Side-chain changes in an antibody Fv against a CENP-V/GFA domain protein

The surface covered by the binder comprises the target's N-terminal strands, an adjoining cysteine-containing loop, and a hydrophobic patch bordered by charged residues. The target is a CENP-V/GFA domain-containing protein from Gammaproteobacteria. All structures and binding changes are computed, and none is confirmed by measurement.

Target: MNERYQGSCHCGNVSFEIIADLNSVFICNCSFCIRRSATLVKTTKENFTLNSDENNLKSYGNNGVSRHYFCPDCGIHCFTKITKEGSESVVSNVGCLEGANVLELKPSLFDGANKL

Starting Fv: VH: QVQLVQSGAEVKKPGASVKVSCKASGYTSTSDHISWVRQAPGQGIEWMGWINLYYGRTNYAQKVQGRVTMTTDRSTSTAYMDLRSLRSDDTAVYYCARRDEFTPKSTESTGLFGVWGQGTTVTVSS VL: DVVMTQSPLSLPVTLGQPASISCRSSQSLEREFGPPLLNWFQQRPGQSPRRLIYKVSNRASGVPDRFSGSGSGTDFTLKISRVEAEDVGFYYCMQLHQTPYTFGGGTKVEIK

Predicted complex (target, then binder):
């Protein structure tokens, strides 16, 4: 069931809100994701809102595929913009969400190592 | 219920300092900030900066950089704004503000500046 | 710095009639990751500001539905569909697009 969550990096300089179903969380084993060990949730772009200064982000990736966004001060990955077949979605770091109880979730595995 | 309670009115002479407190009740989060703004008599509102309530990291408006120090006392959930080298044009009502409380099941907004303190009048006169 | 310009500066209104306040920013507030961070506040005489609208068009908790916000780019509007006596006071827009956060100069709403 979709619910509203407030998210932030550790230092608070990056903050956002999402509407997401935490029964759909996943982990990814691609080379990037395995290095950060994050539980992730995917939403439409309309269900993601950045509540802080958009210019105060550090990013890494490929604008035509995926672009990861980080707090420049504390380094926490907060969200990733995904572009696929002309459609945009956002993948958020569930560890950034207040009240999500990330350790109680049962993420599925997305085999990004072989499917990306 | 989230509330911000500020210290009382101050009368100061030019060149002095003033320290305004802002005590947060209700919830706090490691990512929450307290913003400080001021409003001179008959004038608009000017943002002065913010401080992270838990870790004490700050962002100051350039106009007040060098004269302002914001601090926190985590044990009392209190933020402080210290303005030094006061001038007559620092006469204003000083407000603290923060976001609303957020819960996972709430449809209620967490937008910035949702909760305001009652204001602290600082008068700087010879 | 983003400059926020409000008009009118003074707005006399008849009770029960609509009111409209304009806010213009010196640069676009459009964003990739959500609506513009543009808020509206009400300040009654002798009181702290009270948030009415956040993110252009979202009413804050406890705000009557006669208040609405709209706009995009550089042009934003606060509307009161039927002005009541309790609506007297100052109204401010505020951008949180980038620091320093800045307010419009204010609009005084008064009856008559």
């Amino acid at each position: 069931m979709n619910e509203r969550y407030q998210g932030s990096c550790h230092c608070g300089n990056v903050s956002f809100e999402i509407i997401a179903d935490l029964n759909s969380v996943f982990i990814c084993n691609c080379s990037f994701c395995i290095r950060r060990s994050a539980t992730l949730v995917k939403t439409t772009k309309e269900n993601f809102t950045l509540n802080s200064d958009e210019n105060n982000l550090k990013s890494y990736g490929n604008n035509g595929v995926s672009r990861h966004y980080f707090c420049p001060d504390c380094g926490i990955h907060c969200f990733t913009k995904i572009t696929k077949e002309g459609s945009e979605s956002v993948v958020s770091n569930v560890g950034c969400l207040e009240g999500a109880n990330v350790l109680e979730l049962k993420p599925s595995l997305f085999d990004g190592a072989n499917k990306l | 219920q989230v509330q911000l309670v500020q210290s009382g009115a101050e009368v100061k002479k030019p060149g002095a300092s003033v320290k305004v407190s802002c005590k947060a009740s209700g919830y706090t989060s490691t990512s929450d900030h307290i913003s400080w703004v001021r409003q001179a008599p008959g004038q608009g509102i000017e943002w002065m900066g913010w401080i992270n309530l838990y870790y004490g990291r700050t962002n100051y408006a350039q106009k007040v950089q060098g004269r302002v120090t914001m601090t926190t006392d985590r044990s009392t959930s209190t933020a402080y704004m210290d303005l030094r080298s006061l001038r007559s044009d620092d006469t204003a009502v000083y407000y603290c503000a923060r976001r609303d409380e957020f819960t996972p099941k709430s449809t209620e907004s967490t937008g910035l500046f949702g909760v305001w303190g009652q204001g602290t009048t600082v008068t700087v006169s010879s | 710095d983003v400059v926020m310009t409000q008009s009118p500066l003074s707005l006399p209104v008849t009770l029960g009639q609509p009111a409209s306040i304009s806010c213009r920013s010196s640069q676009s507030l459009e964003r990739e990751f959500g609506p513009p961070l543009l808020n509206w506040f009400q300040q009654r005489p002798g009181q702290s500001p009270r948030r009415l609208i956040y993110k252009v068009s979202n009413r804050a908790s406890g705000v009557p539905d006669r208040f609405s916000g709209s706009g995009s780019g550089t042009d934003f509007t606060l509307k009161i569909s039927r002005v009541e006596a309790e609506d007297v006071g100052f109204y401010y827009c505020m951008q949180l697009h980038q620091t320093p956060y800045t307010f419009g100069g204010g609009t005084k709403v008064e009856i008559k």

Heavy-chain (HC) and light-chain (LC) residues are numbered sequentially along each chain, and unprefixed residues belong to the target. Each step modifies the baseline, the best design so far.

Step 1 evaluates HC T110E/L112F. In CDR-H3, HC T110 hydrogen-bonds to E17, and HC L112 grazes N51. Predicted binding matches the baseline, which is retained. The glutamate loses the E17 bonds while the phenylalanine packs against S52, so loss and gain may cancel.

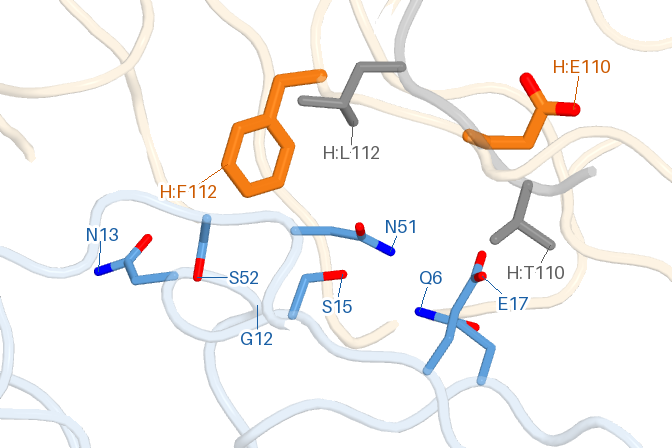
HC T110E/L112F near E17, N51 and S52, with old side chains gray, new ones orange and target residues blue. The close-ups each come from a single predicted structure, whose polar contacts are dashed; some don't hold up in repeat predictions, and the text doesn't count them.

Step 2 tests HC T30R/H33R in CDR-H1, where HC T30 has no stable contact and HC H33 rests on G12. The variant behaves as an improved binder in the model and becomes the baseline. HC R30 only brushes H10, and HC R33 brushes G12 and N13. Such light contacts do not explain the gain.

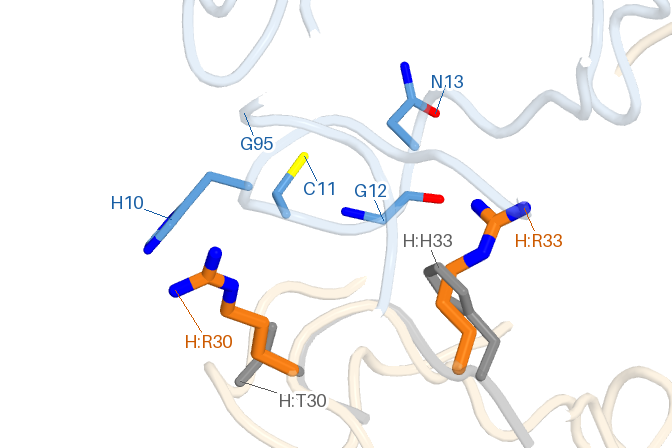
HC T30R/H33R beside H10, C11, G12 and N13.

Step 3 introduces HC Y55S/T107K. HC Y55 in CDR-H2 packs against and hydrogen-bonds to H10, while HC T107 grazes R4. The pair renders the binder more potent by prediction and is carried forward. The serine only skims C11, and the lysine has no steady partner. The binder shifts, however, with HC R99 bonding to Q6 and HC R30 now engaging H10. Removing the bulky ring may permit this seating, although neither change is isolated.

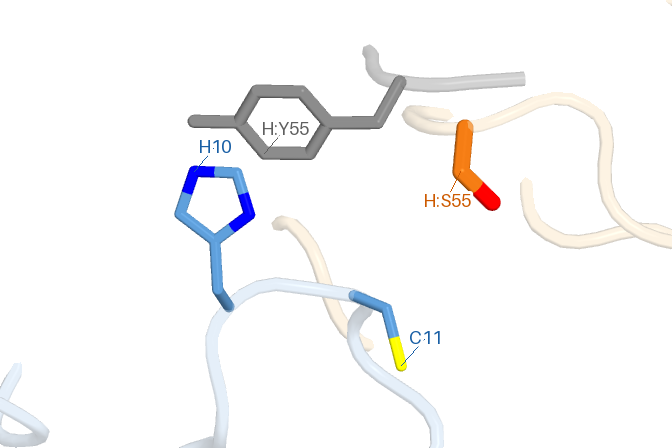
HC Y55S beside H10 and C11.

Step 4 evaluates HC Y54N/P104R. HC Y54 has no stable contact, and HC P104 lightly touches R4. Computed binding is about as tight as the baseline, which stands. The asparagine remains unengaged, while the arginine pairs with E3 and packs on Y5. An exposed salt bridge may add little over hydration.

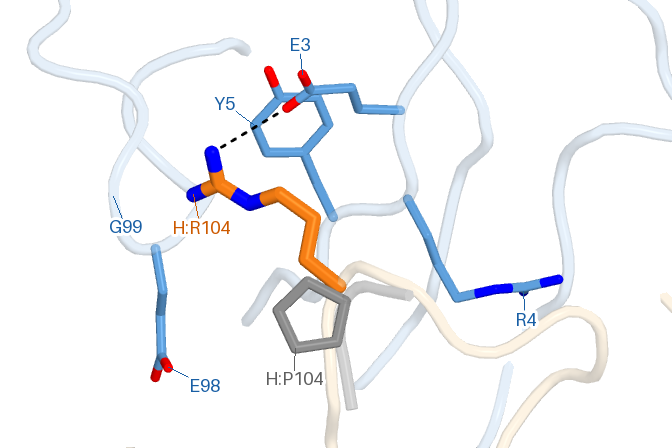
HC P104R near E3, R4 and Y5.

Step 5 tests LC R31I/Q98Y. LC R31 in CDR-L1 packs on L50 and hydrogen-bonds to the L50 and S52 backbone, while LC Q98 grazes D53 and N55. The variant is modelled as a compromised binder and is discarded. The isoleucine lies against E54 and the tyrosine against N55. A likely cost is that isoleucine cannot replace the arginine's hydrogen bonds.

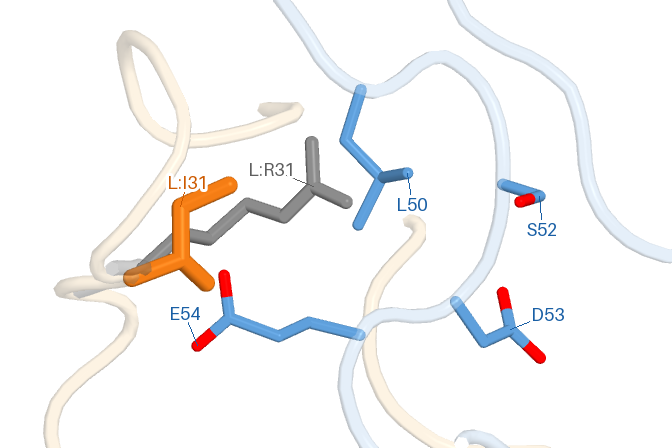
LC R31I near L50, S52 and E54.

Step 6 introduces HC R30D/LC F33W. HC R30 packs on H10 and bonds to its backbone. LC F33 nestles among F48, E54, Y69, F79 and K81, with main-chain bonds to L50 and E54. The pair renders the binder far less potent by prediction and is dropped. The aspartate disengages and the binder shifts, while the tryptophan adds packing on K45, L50 and V90. The indole may crowd the pocket, and the aspartate may add a penalty of its own.

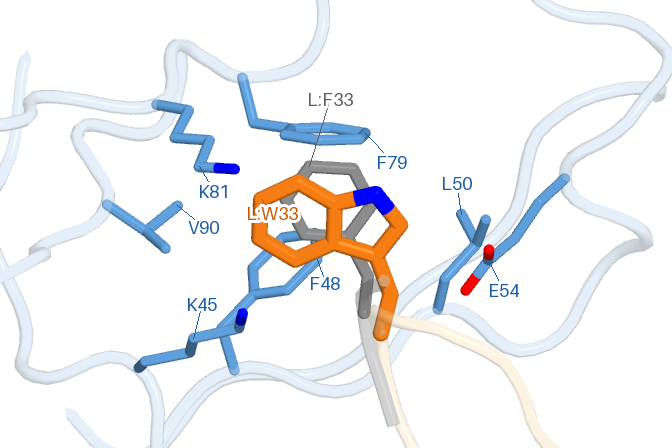
LC F33W among K45, F48, L50, F79 and V90.

Step 7 evaluates HC P104Y/LC F33Y, replacing the proline beside R4 and the phenylalanine in the F48 pocket. The result is predicted to bind about as tightly as the baseline, which is kept. HC Y104 packs on Y5, G99 and A100. LC Y33 retains F48, F79 and the main-chain bonds, but exchanges Y69, K81 and E54 packing for K45 and L50. A similarly sized ring appears tolerable.

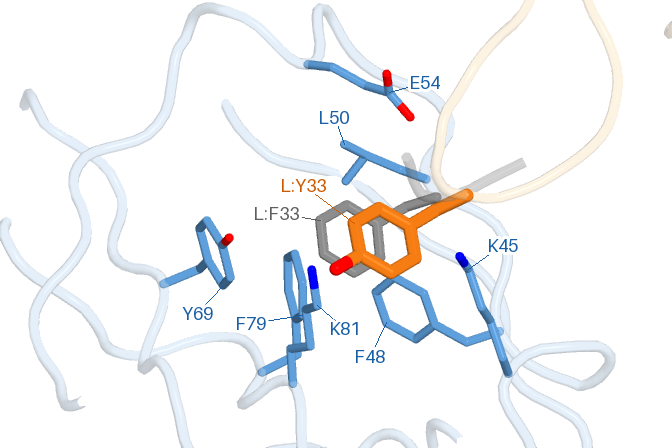
LC F33Y among F48, L50, Y69 and F79.

Step 8 tests HC N52Q/LC F33W. HC N52 skims C11 and G12, and LC F33 occupies its pocket. The variant behaves as a weaker binder in the model and is set aside. The glutamine bonds to N13 and the C11 backbone, and the tryptophan again reaches V90, but CDR-H3 loses main-chain bonds to R4. Larger side chains may gain local contacts at the expense of the overall fit.

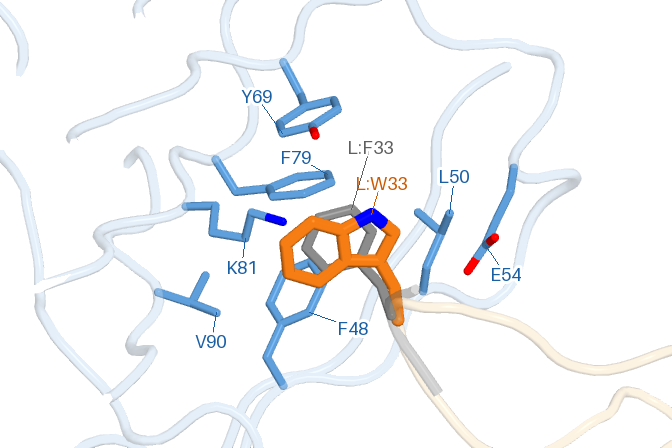
LC F33W among F48, Y69, F79 and V90.

Step 9 introduces HC N52Q/LC E32K. HC N52 lightly touches C11 and G12, while LC E32 forms salt bridges with K45 and K81 despite nearby E88. The pair lowers predicted potency and is not retained. The glutamine bonds as before, and the lysine contacts only E54. Reversing the charge beside target lysines is a plausible cause, but HC N52Q, shared with step 8, may contribute.

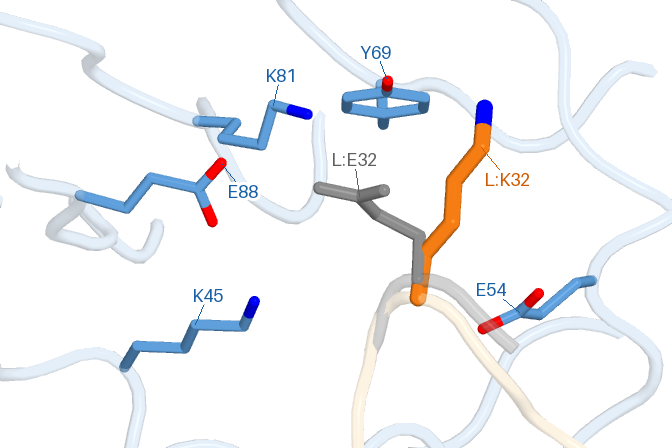
LC E32K near K45, E54, K81 and E88.

Step 10 evaluates HC R99L/LC R31N, replacing the arginines that bond to Q6 and to the L50 and S52 backbone, respectively. The result is a far looser predicted binder and is rejected. No reliable binding arrangement emerges, so new contacts cannot be assigned. Losing polar anchors on both chains may be responsible.

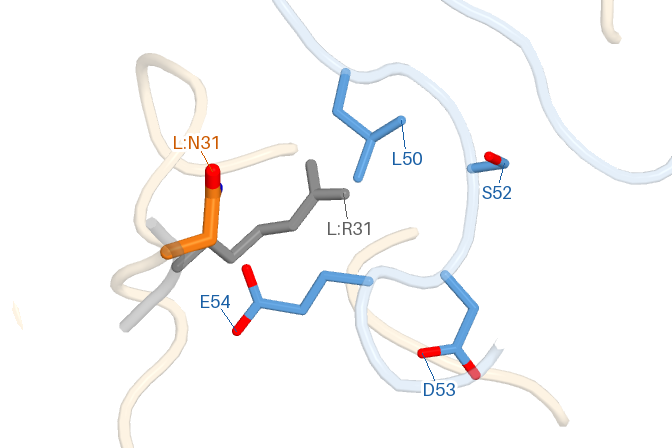
LC R31N with L50, S52, D53 and E54.

Step 11 tests HC F102L/LC L37V. HC F102 lies across R4, Y5, Q6 and E17, and LC L37 grazes N51 and S52. The variant is computed to be roughly equivalent, leaving the baseline in place. The leucine keeps only Q6, and the valine loses contact. A new salt bridge from LC K55 to E17 may compensate.

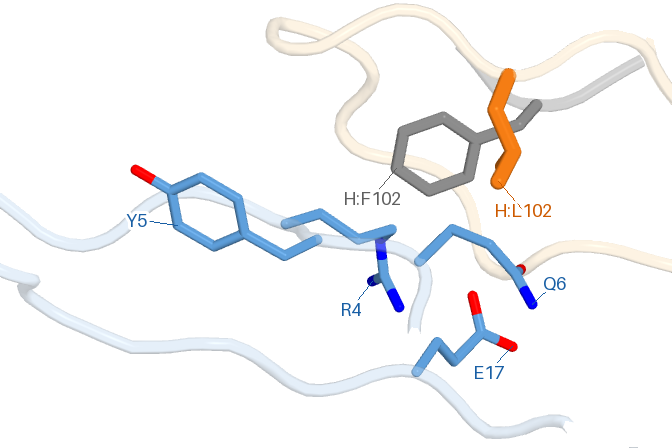
HC F102L beside R4, Y5, Q6 and E17.

Step 12 introduces HC T110V/L112I. HC T110 packs on E17 and bonds to it through side chain and backbone, while HC L112 skims N51. Predicted potency is essentially unaltered, and the baseline remains. The valine keeps the backbone bond, and the isoleucine still skims N51. The threonine hydroxyl seems dispensable, perhaps because HC S109 now bonds to E17.

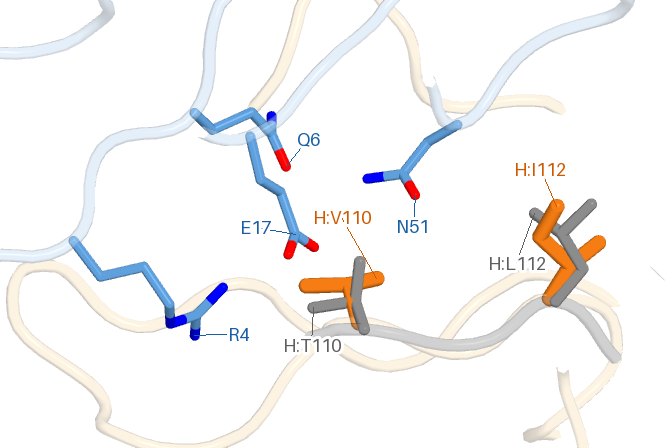
HC T110V/L112I near E17 and N51.

Step 13 evaluates HC P104R/T110S, at the proline grazing R4 and the threonine bound to E17. Modelled binding is on a par with the baseline, which is retained. The arginine packs on E3 and Y5 and makes a main-chain bond with R4, while the serine preserves the E17 bonds. HC T103 loses its bond to R4, suggesting that the loop merely trades contacts.

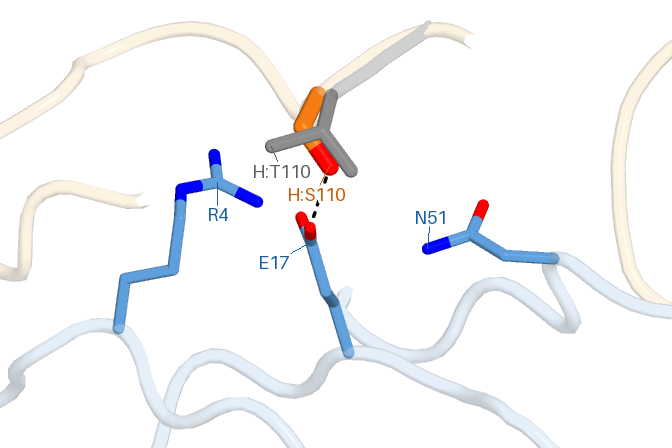
HC T110S near R4, E17 and N51.

Step 14 tests HC R30G/LC Q98R. HC R30 holds H10, and LC Q98 brushes D53 and N55. The variant behaves much like the baseline in the model and is not adopted. The glycine makes no stable contact, and LC R98 packs on N55. The binder shifts and HC S31 takes over the H10 backbone bond, so HC R30 appears replaceable in this setting.

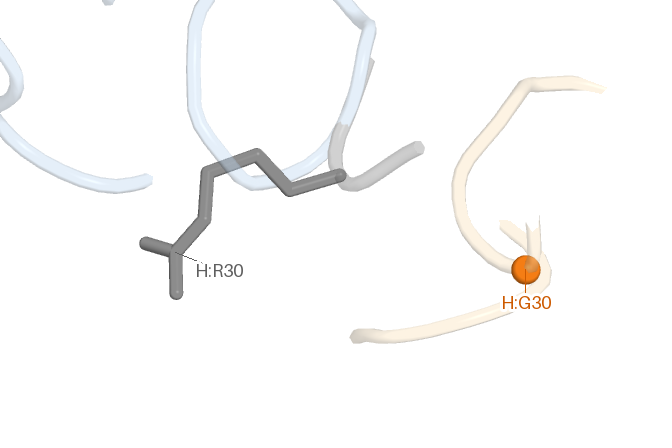
HC R30G, with the old binder superimposed on the new pose.

Step 15 introduces HC R30L/LC R31V, removing the arginine contacts with H10 and with L50 and S52. The pair renders the binder much less potent by prediction and is discarded. The leucine disengages, the valine lies against E54, and the binder shifts. Given steps 5, 10 and 14, loss of LC R31 is the likelier cause, though leucine at HC 30 may also hurt.

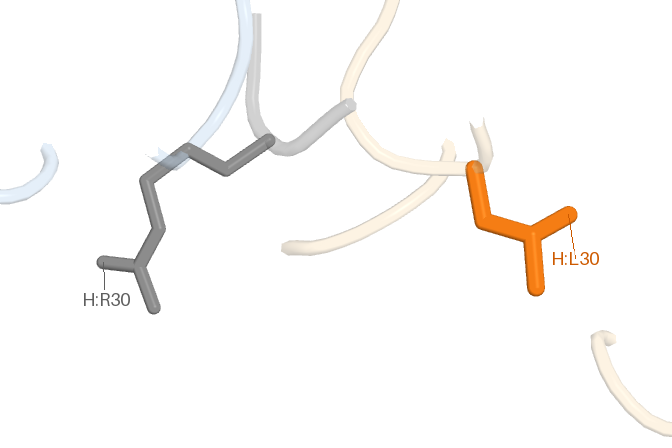
HC R30L, with the old binder overlaid on the new pose.

Step 16 evaluates HC S106E/LC F33M. HC S106 bonds to R4 through its backbone, and LC F33 fills the pocket. The result is a far looser predicted binder and is not kept. The glutamate preserves the R4 bond. The methionine packs on F48, L50, F79 and V90 but loses Y69, K81 and E54 packing, and LC E32 loses its K45 salt bridge. Since tyrosine is tolerated with similar packing losses, the missing rigid ring may matter, although the added HC charge could contribute.

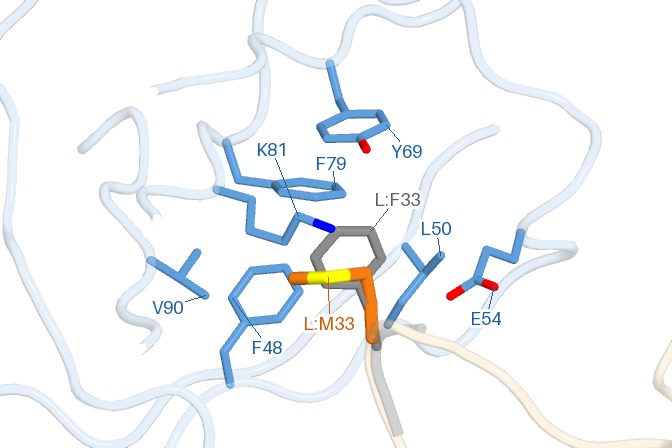
LC F33M among F48, L50, Y69, F79 and V90.

The best design is that of step 3, HC T30R/H33R/Y55S/T107K, which is predicted to bind far better than the start, with a confidently modelled interface.

Final Fv: VH: QVQLVQSGAEVKKPGASVKVSCKASGYTSRSDRISWVRQAPGQGIEWMGWINLYSGRTNYAQKVQGRVTMTTDRSTSTAYMDLRSLRSDDTAVYYCARRDEFTPKSKESTGLFGVWGQGTTVTVSS VL: DVVMTQSPLSLPVTLGQPASISCRSSQSLEREFGPPLLNWFQQRPGQSPRRLIYKVSNRASGVPDRFSGSGSGTDFTLKISRVEAEDVGFYYCMQLHQTPYTFGGGTKVEIK

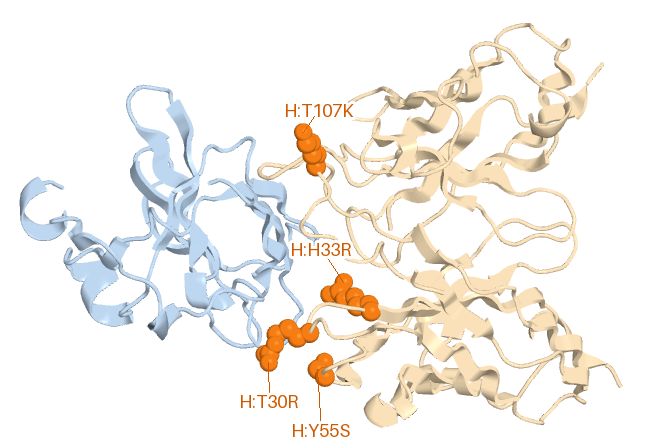
The final complex, with the target pale blue, the binder pale orange and changed side chains as orange spheres.

The predictions favor an intact CDR-L1: arginine at LC 31 for the L50 and S52 backbone, an acid at LC 32 facing K45 and K81, and phenylalanine or perhaps tyrosine at LC 33 against F48 and F79. On the heavy chain they favor arginines at HC 30 and 33 and serine at HC 55 near the H10 loop, together with lysine at HC 107, with HC R99 retained for Q6. CDR-H3 grips R4 largely through its backbone and tolerates the side chains tried at HC 102, 104, 110 and 112.

The predictions disfavor designs that replace LC R31, reverse the charge of LC E32, put tryptophan or methionine at LC 33, or carry HC N52Q, R30D, R30L, R99L or S106E. Every change was tested in a pair, so these individual preferences remain inferences.